Side-chain replacements in a minibinder against a DUF4279 protein

The target was a DUF4279 domain-containing protein from Gammaproteobacteria: MNLATLTIRGSKEELEIAKAKIPPLPFRSWSCGDSIIASKTYQDFGCVYEIADTDTPIGLTISIEKFLNQLKEQSVNFNKSGLSAELSLGIGVGDDVQFIASLQFSLNTLELLLNCGISIEYSAYPVGEE

The starting design was a three-helix minibinder of 64 residues: SEKDYLIERVRYNFPGLTTAEIVNYVERQAKERLEDAGIDVDEDDVERAFRSILRRILRNGRLN

Here is the predicted structure of the unmutated complex.
């Protein structure tokens, strides 16, 4: 399991401007007041992009850099738009297929993240036998 | 496992939910579905219903 998901949150106007510049369609969007679960509701606007679902950690980092280059080409800057943007990484470890995961972010990738205004969340999941 | 994969996808696609909230919600839905259908509940049936509900959430982009 090697997942990369971008979550963008903020005002309706800035979100729609950003979405129009991002080539793929978001997997999901929400509006302020939309139900999440039970009595929980969203307090803002947002959307989610499924960037990558790859067989290898290196395939994940390649897909991330490709997506970030697309954002740069479209002059997307979430900080300037007052949007929060978080890249969430989900990595499965400890099984026969992927006992460890080595993710190598180049200086170019780190610069793209900083310049686009994207933070990272990393989550490792033990997927081995119980 | 497929279960862990599905939970992670739901967690990322529904910001504001914890893993525990997702698991508890889907477990309740799975057990309720089996009870409403009049099926004798065993652990394998609950696990299949659990994964089925997660796949539906991801397919439809909503928890309901």
């Amino acid at each position: 399991m090697n997942l990369a998901t971008l979550t963008i949150r903020g005002s309706k106007e800035e979100l729609e401007i950003a979405k129009a510049k991002i080539p793929p369609l978001p997997f999901r969007s929400w509006s302020c007041g939309d139900s999440i679960i039970a009595s929980k509701t969203y307090q803002d606007f947002g959307c989610v992009y499924e960037i990558a679902d790859t067989d290898t950690p290196i395939g994940l980092t390649i897909s991330i850099e490709k997506f970030l280059n697309q954002l740069k080409e479209q002059s997307v800057n979430f900080n300037k738009s007052g949007l929060s943007a978080e890249l969430s990484l989900g990595i499965g470890v400890g099984d026969d297929v992927q006992f460890i995961a080595s993710l190598q972010f180049s200086l170019n990738t780190l610069e793209l993240l900083l310049n686009c205004g994207i933070s990272i969340e990393y989550s490792a999941y033990p997927v081995g036998e119980e | 496992s497929e279960k862990d994969y599905l939970i992670e996808r739901v967690r990322y696609n529904f910001p504001g939910l914890t893993t525990a909230e997702i698991v508890n919600y889907v477990e309740r839905q799975a057990k309720e579905r089996l009870e409403d259908a009049g099926i004798d509940v065993d652990e394998d049936d609950v696990e299949r219903a659990f994964r089925s509900i997660l796949r539906r959430i991801l397919r439809n982009g909503r928890l309901n």

The site lay across the target's strands and adjoining loops. The strands presented nonpolar and aromatic side chains, including Leu3, Phe27, Trp30, Val48 and Tyr125, alongside the acidic Glu50, Asp53 and Glu121. One loop supplied Ile36, Ile37, Lys40 and Tyr42. All structures and binding effects described here were computed, not measured.

Each candidate carried one or more binder replacements and was compared with its parent, the best design up to that point.

The first candidate, R11V/E21I, exchanged charged residues in the first and second helices for branched nonpolar ones. Their original contacts were unknown, since the starting design could not be placed reliably on the target. Predicted affinity went down. The candidate had no dependable placement either, so contacts offered no explanation.

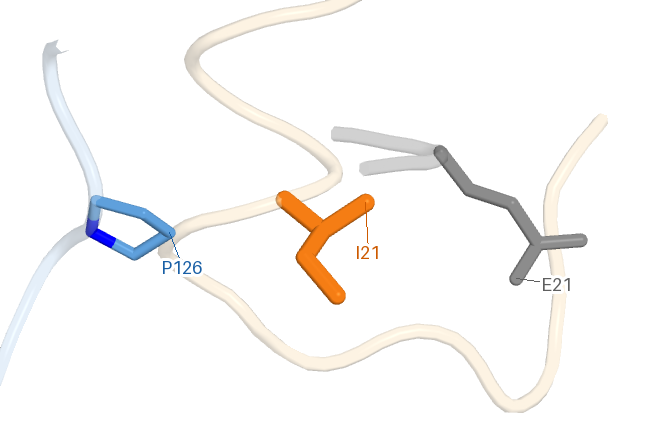
E21I is shown near target Pro126, with the parent superimposed on the candidate's pose, the old side chain gray, the new one orange and the target residue blue. Dashes in these pictures mark polar contacts in a single prediction; a bond that most other predictions lack is treated as absent in the text.

Y5Q put an amide in place of a first-helix aromatic ring whose partners were likewise undefined. So edited, the binder was expected to bind about as strongly as before. Its position remained uncertain, and the replacement was not kept.

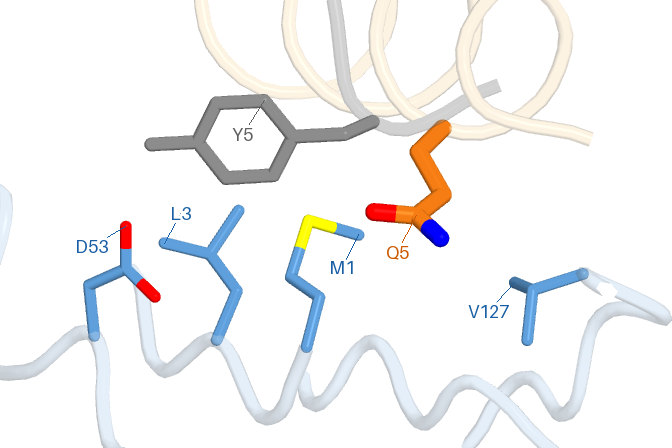
Y5Q is shown with target Met1, Leu3, Asp53 and Val127.

N13Y/F14Q/G61D added a ring at the end of the first helix, removed one from the following loop and placed an acid in the third helix, all at positions without established contacts. For modelled binding, the combination was detrimental. No reliable complex emerged to show why.

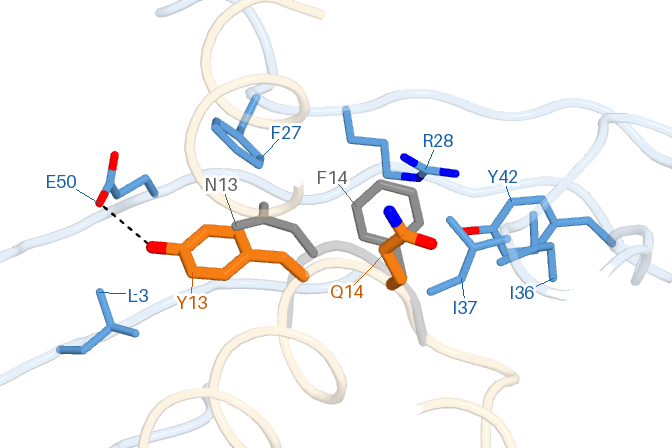
N13Y/F14Q is shown among target residues including Phe27, Arg28, Ile36 and Glu50.

S1Y/G61V enlarged the binder's first residue and its third-helix glycine, neither of which had known partners. Predicted affinity fell, and the placement stayed unresolved. Valine is generally a poor helix former, but its effect could not be separated from that of the tyrosine.

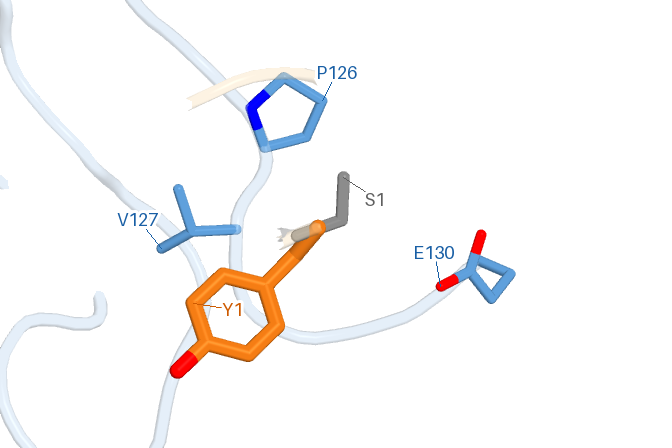
S1Y is shown near target Pro126, Val127 and Glu130, with the parent superimposed.

E8Y replaced a first-helix acid, also without assigned contacts, with an aromatic residue. The edited binder was predicted to bind roughly as well as its parent. It still lacked a convincing orientation and was set aside.

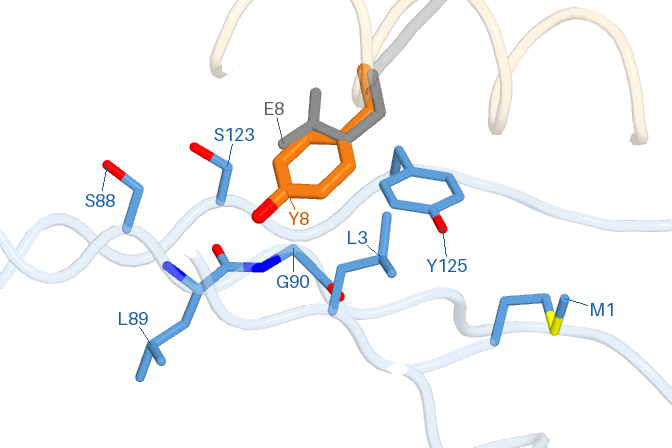
E8Y is shown with target residues including Leu3, Ser123 and Tyr125.

F14L substituted a smaller aliphatic side chain for the loop phenylalanine, whose contacts were undetermined. As far as computed binding went, it was about neutral. Binder Leu14 could be located against target Ile36, a reasonable nonpolar pairing, but this brought no clear advantage and the starting design remained the parent.

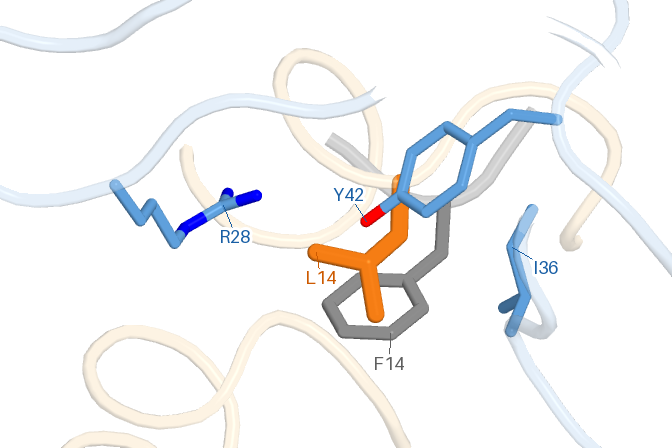
F14L is shown with target Arg28, Ile36 and Tyr42, with the parent superimposed.

L63E introduced a carboxylate into the binder's C-terminal tail, where the leucine had no defined partner. Predicted affinity rose sharply. Binder Glu63 formed a backbone-to-backbone hydrogen bond with target Phe27 and hydrogen bonds to both the backbone and side chain of target Ser29. A carboxylate can accept hydrogen bonds that a leucine side chain cannot, and it probably fastened the tail along this strand. The candidate became the parent.

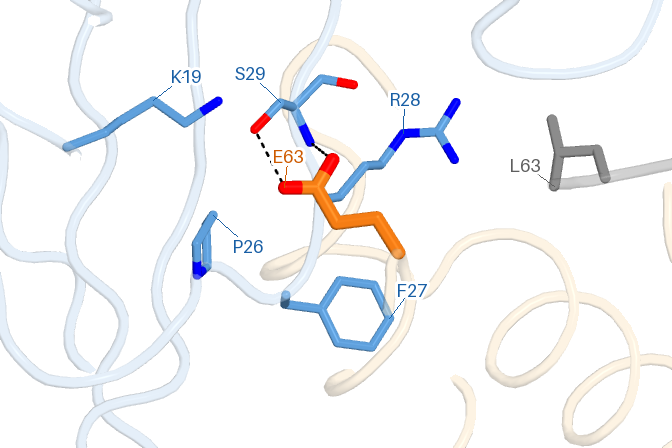
L63E is shown beside target Pro26, Phe27, Arg28 and Ser29, with the parent superimposed.

N13L/G61A altered two residues near the same strand. Binder Asn13 had rested against target Phe27 and hydrogen-bonded to target Glu50, while the backbone of binder Gly61 had bonded to target Arg28. With these replacements, the binder was expected to bind less strongly. Both new residues touched target Phe27, but both hydrogen bonds disappeared, as did the bond from binder Glu63 to the target Ser29 backbone. New salt bridges from the first helix apparently did not compensate, although neither replacement could be blamed alone.

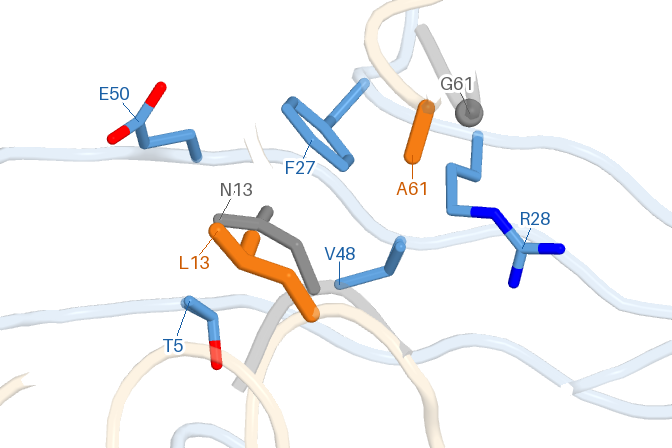
N13L/G61A is shown with target Thr5, Phe27, Arg28, Val48 and Glu50.

D4Y/G61A paired the same alanine with a replacement of binder Asp4, which had only grazed target Met1 from the first helix. For predicted binding, the pair was beneficial, and both replacements were carried forward. Binder Tyr4 lay against target Tyr125 and Pro126, the backbone of binder Ser1 bonded to those of target Val127 and Gly128, and binder Glu2 met target Met1. Binder Ala61 merely brushed target Phe27 and Arg28, and binder Arg62 lost a salt bridge to target Glu50. Aromatic rings pack well against proline and one another, so a better-seated N-terminus was a plausible cause, though D4Y was never tested alone.

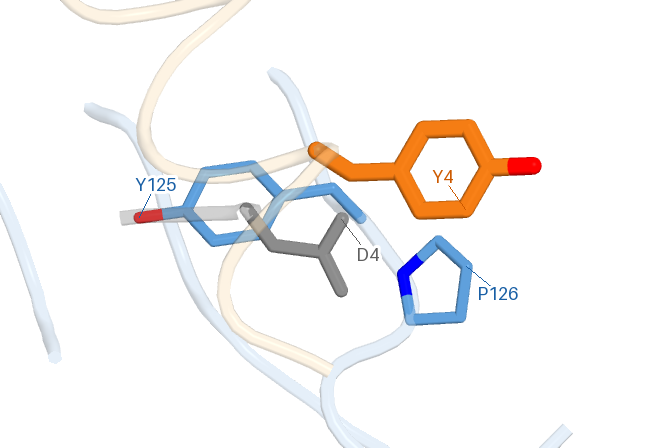
D4Y is shown with target Tyr125 and Pro126.

N13D turned an amide into an acid of nearly the same shape. In this parent, binder Asn13 touched target Phe27 and hydrogen-bonded to target Glu50 and, through its backbone, to target Arg28. Predicted affinity dropped steeply. Binder Asp13 kept the other contacts but lost the bond to Glu50, and some packing near the binder's N-terminus also vanished. The likely cause was repulsion between the new carboxylate and the target's glutamate.

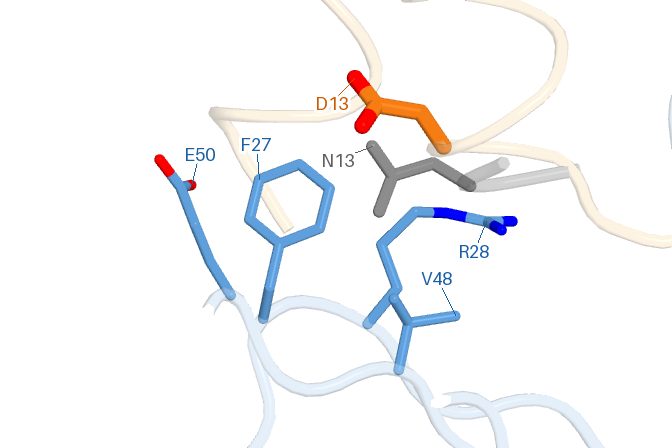
N13D is shown with target Phe27, Arg28, Val48 and Glu50.

Y5H shrank a first-helix ring that now lay against target Met1, Leu3, Asp53 and Tyr125 and hydrogen-bonded to Asp53. The resulting binder was predicted to bind far less strongly, and it could no longer be placed with confidence. The smaller, more polar histidine probably could not both cover this patch and reach the acid. Y5Q may have been tolerated earlier because that parent had no settled interface to lose.

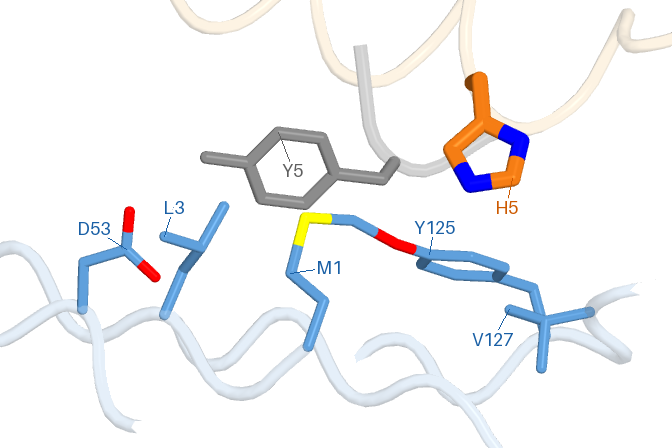
Y5H is shown with target Met1, Leu3, Asp53, Tyr125 and Val127.

E8D/L58I shortened binder Glu8, which rested on target Tyr125, and reshaped binder Leu58, which lightly touched target Phe27 from the third helix. For computed binding, the pair was strongly detrimental. Binder Asp8 still reached the tyrosine, but binder Ile58 had no persistent partner, and binder Ser1, Glu2 and Tyr5 each lost contact with part of the target. Both new residues favor helices less than those they replaced, so either might have disturbed the fit.

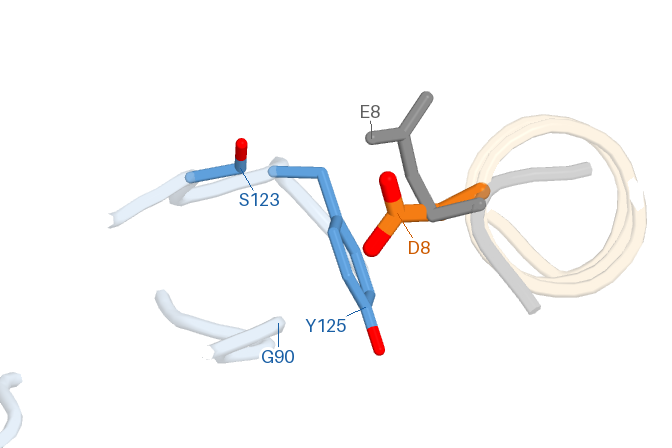
E8D is shown with target Gly90, Ser123 and Tyr125.

P15Y/E63D/N64D changed the first loop and the tail together. Binder Pro15 had nestled against target Trp30 and Val48, its backbone bonded to target Tyr42. Binder Glu63 had lain along target Phe27 to Ser29, and binder Asn64 had touched target Leu25 and bonded to the target Pro26 backbone. Predicted affinity fell greatly, and no reliable complex remained. Tyrosine may have been too bulky for the proline's niche, or aspartate too short at position 63, but the effects were inseparable.

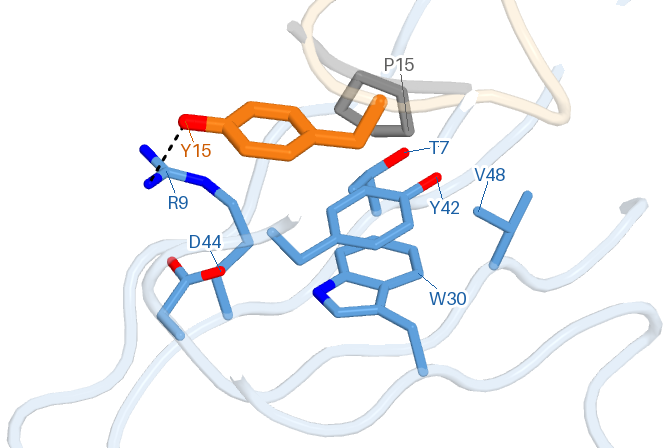
P15Y is shown among target residues including Thr7, Trp30, Tyr42 and Val48.

N13V/F14Y/E21V removed the amide facing target Glu50, added a hydroxyl to the ring lying on target Arg28, Ile36 and Ile37, and deleted a second-helix acid paired with target Lys40. This binder was expected to bind much more weakly. Its orientation became uncertain. Losing polar partners while making a nonpolar contact more polar could have been responsible, though no single replacement was isolated.

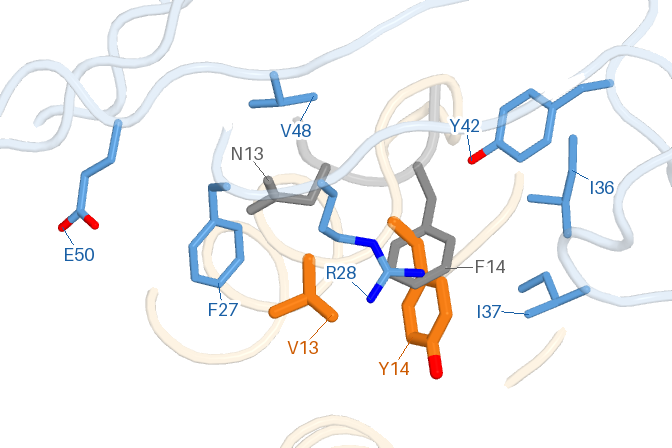
N13V/F14Y is shown with target residues including Phe27, Arg28, Ile36, Ile37 and Glu50.

Y5A/E63Q removed the ring covering the patch around target Leu3 and neutralized the carboxylate bonded to target Ser29. For modelled binding, this was highly detrimental. The binder adopted a different pose, in which neither new residue held a consistent contact. Anchors at both ends of the chain had probably been weakened at once.

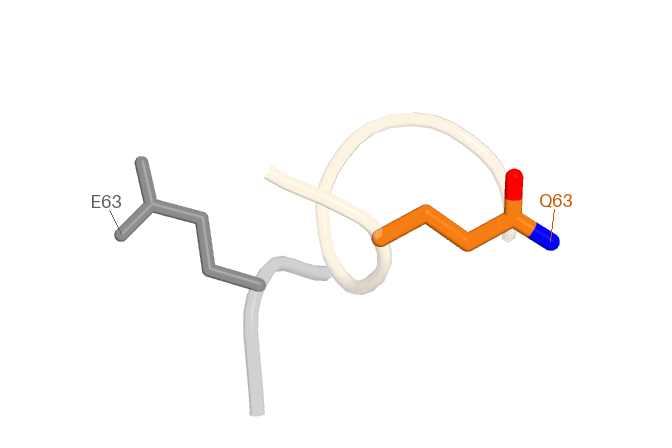
E63Q is shown with the parent superimposed and no target residue near enough to be drawn.

S1Y/F14D enlarged binder Ser1, whose backbone bonded to target Val127 and Gly128, and replaced the ring on target Arg28, Ile36 and Ile37 with an acid. Predicted affinity went far down, leaving no trustworthy placement. A carboxylate would be costly to desolvate against isoleucines, even with an arginine nearby, although S1Y might also have contributed.

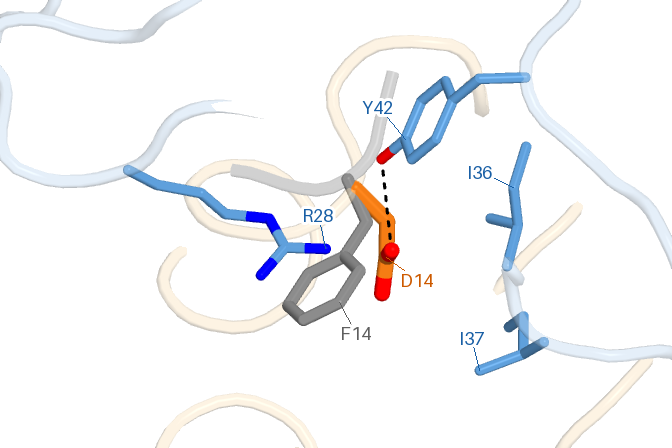
F14D is shown with target Arg28, Ile36, Ile37 and Tyr42.

K3R/R9K/F14L exchanged two basic residues in the first helix and revisited the loop leucine. Binder Lys3 had no persistent contact, binder Arg9 touched target Leu3 and paired with target Glu50, and binder Phe14 lay on target Arg28, Ile36 and Ile37. So edited, the binder was predicted to bind more strongly, and it became the parent. Binder Arg3 remained unengaged, binder Lys9 stayed on target Leu3 but paired with target Asp53, and binder Leu14 retained target Arg28 and Ile36. Binder Tyr12 gained packing against target Leu89 and a hydrogen bond to target Ser123, while binder Glu21 settled against target Lys40. Meanwhile, binder Asn13 lost its hydrogen bonds, and binder Glu63 lost its bond to the target Ser29 side chain. A small reseating of the interface probably outweighed these losses, but no replacement could take sole credit.

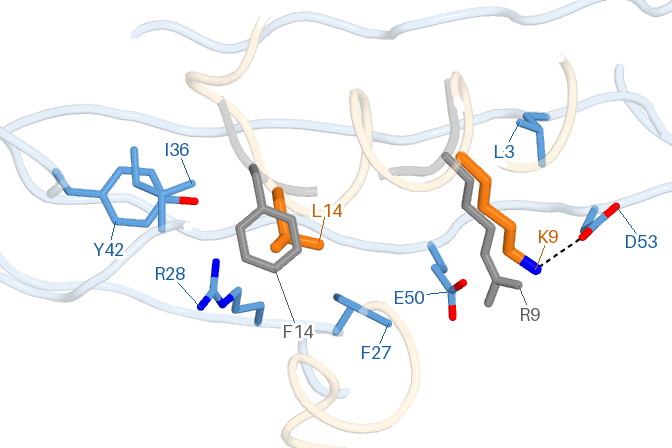
R9K/F14L is shown with target residues including Leu3, Arg28, Ile36, Glu50 and Asp53.

G16A added a methyl group to a loop glycine whose backbone hydrogen-bonded to target Lys40. As far as predicted binding went, it was severely detrimental, and the binder lost its defined placement. The loop probably needed either a backbone conformation that favors glycine or an approach too close for any side chain.

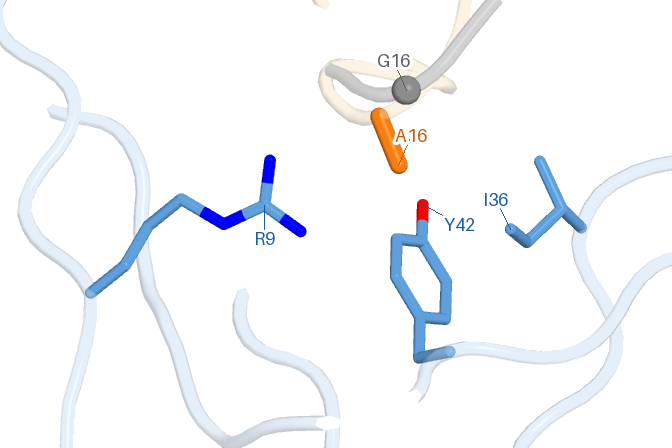
G16A is shown with target Arg9, Ile36 and Tyr42.

The best design overall carried K3R/D4Y/R9K/F14L/G61A/L63E, had a confidently modelled interface and was predicted to bind far more strongly than the starting design. Its sequence was: SERYYLIEKVRYNLPGLTTAEIVNYVERQAKERLEDAGIDVDEDDVERAFRSILRRILRNAREN

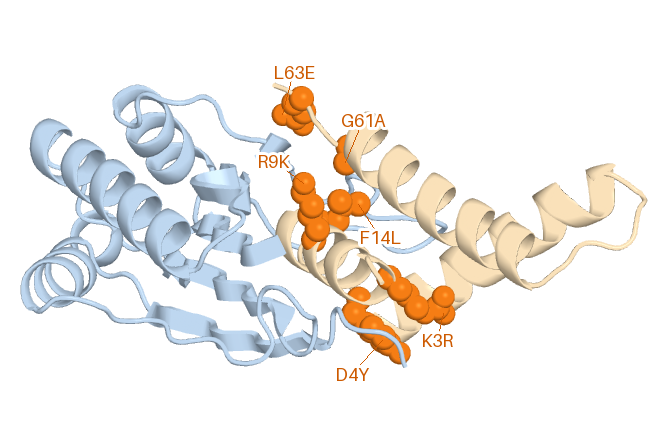
The final complex is shown with the target in pale blue, the binder in pale orange and the side chains that differ from the start as orange spheres.

The predictions favored a binder whose tail ran along the target strand from Phe27 to Ser29. Glutamate at binder position 63, bonded to the target Ser29 backbone, was the only single replacement to give a large computed gain. Beside it in the final model, binder Ala61 lay on target Phe27 and Arg28, binder Arg62 paired with target Glu50, and binder Asn64 bonded to the target Pro26 backbone.

On the first helix, the favored design presented tyrosines at positions 4, 5 and 12, covering target Pro126, the patch between target Leu3 and Tyr125, and the strands around target Leu89, respectively. Basic residues at binder positions 9 and 11 met target Asp53 and Glu121. The following loop offered a nonpolar side chain at position 14 for target Ile36, proline at 15 for target Trp30 and Val48, and glycine at 16. Binder Leu17, Tyr25 and Ile57 gathered around target Ile37, and an acid at binder position 21 paired with target Lys40.

Once this interface had formed, the predictions argued most directly against aspartate at binder position 13, histidine at 5 and even a methyl group at 16. With less certainty, because the replacements came in combinations, they also disfavored aliphatic residues at 13, added polarity at 14, a bulky ring at 15, a shortened acid at 8, and a shortened or neutralized one at 63.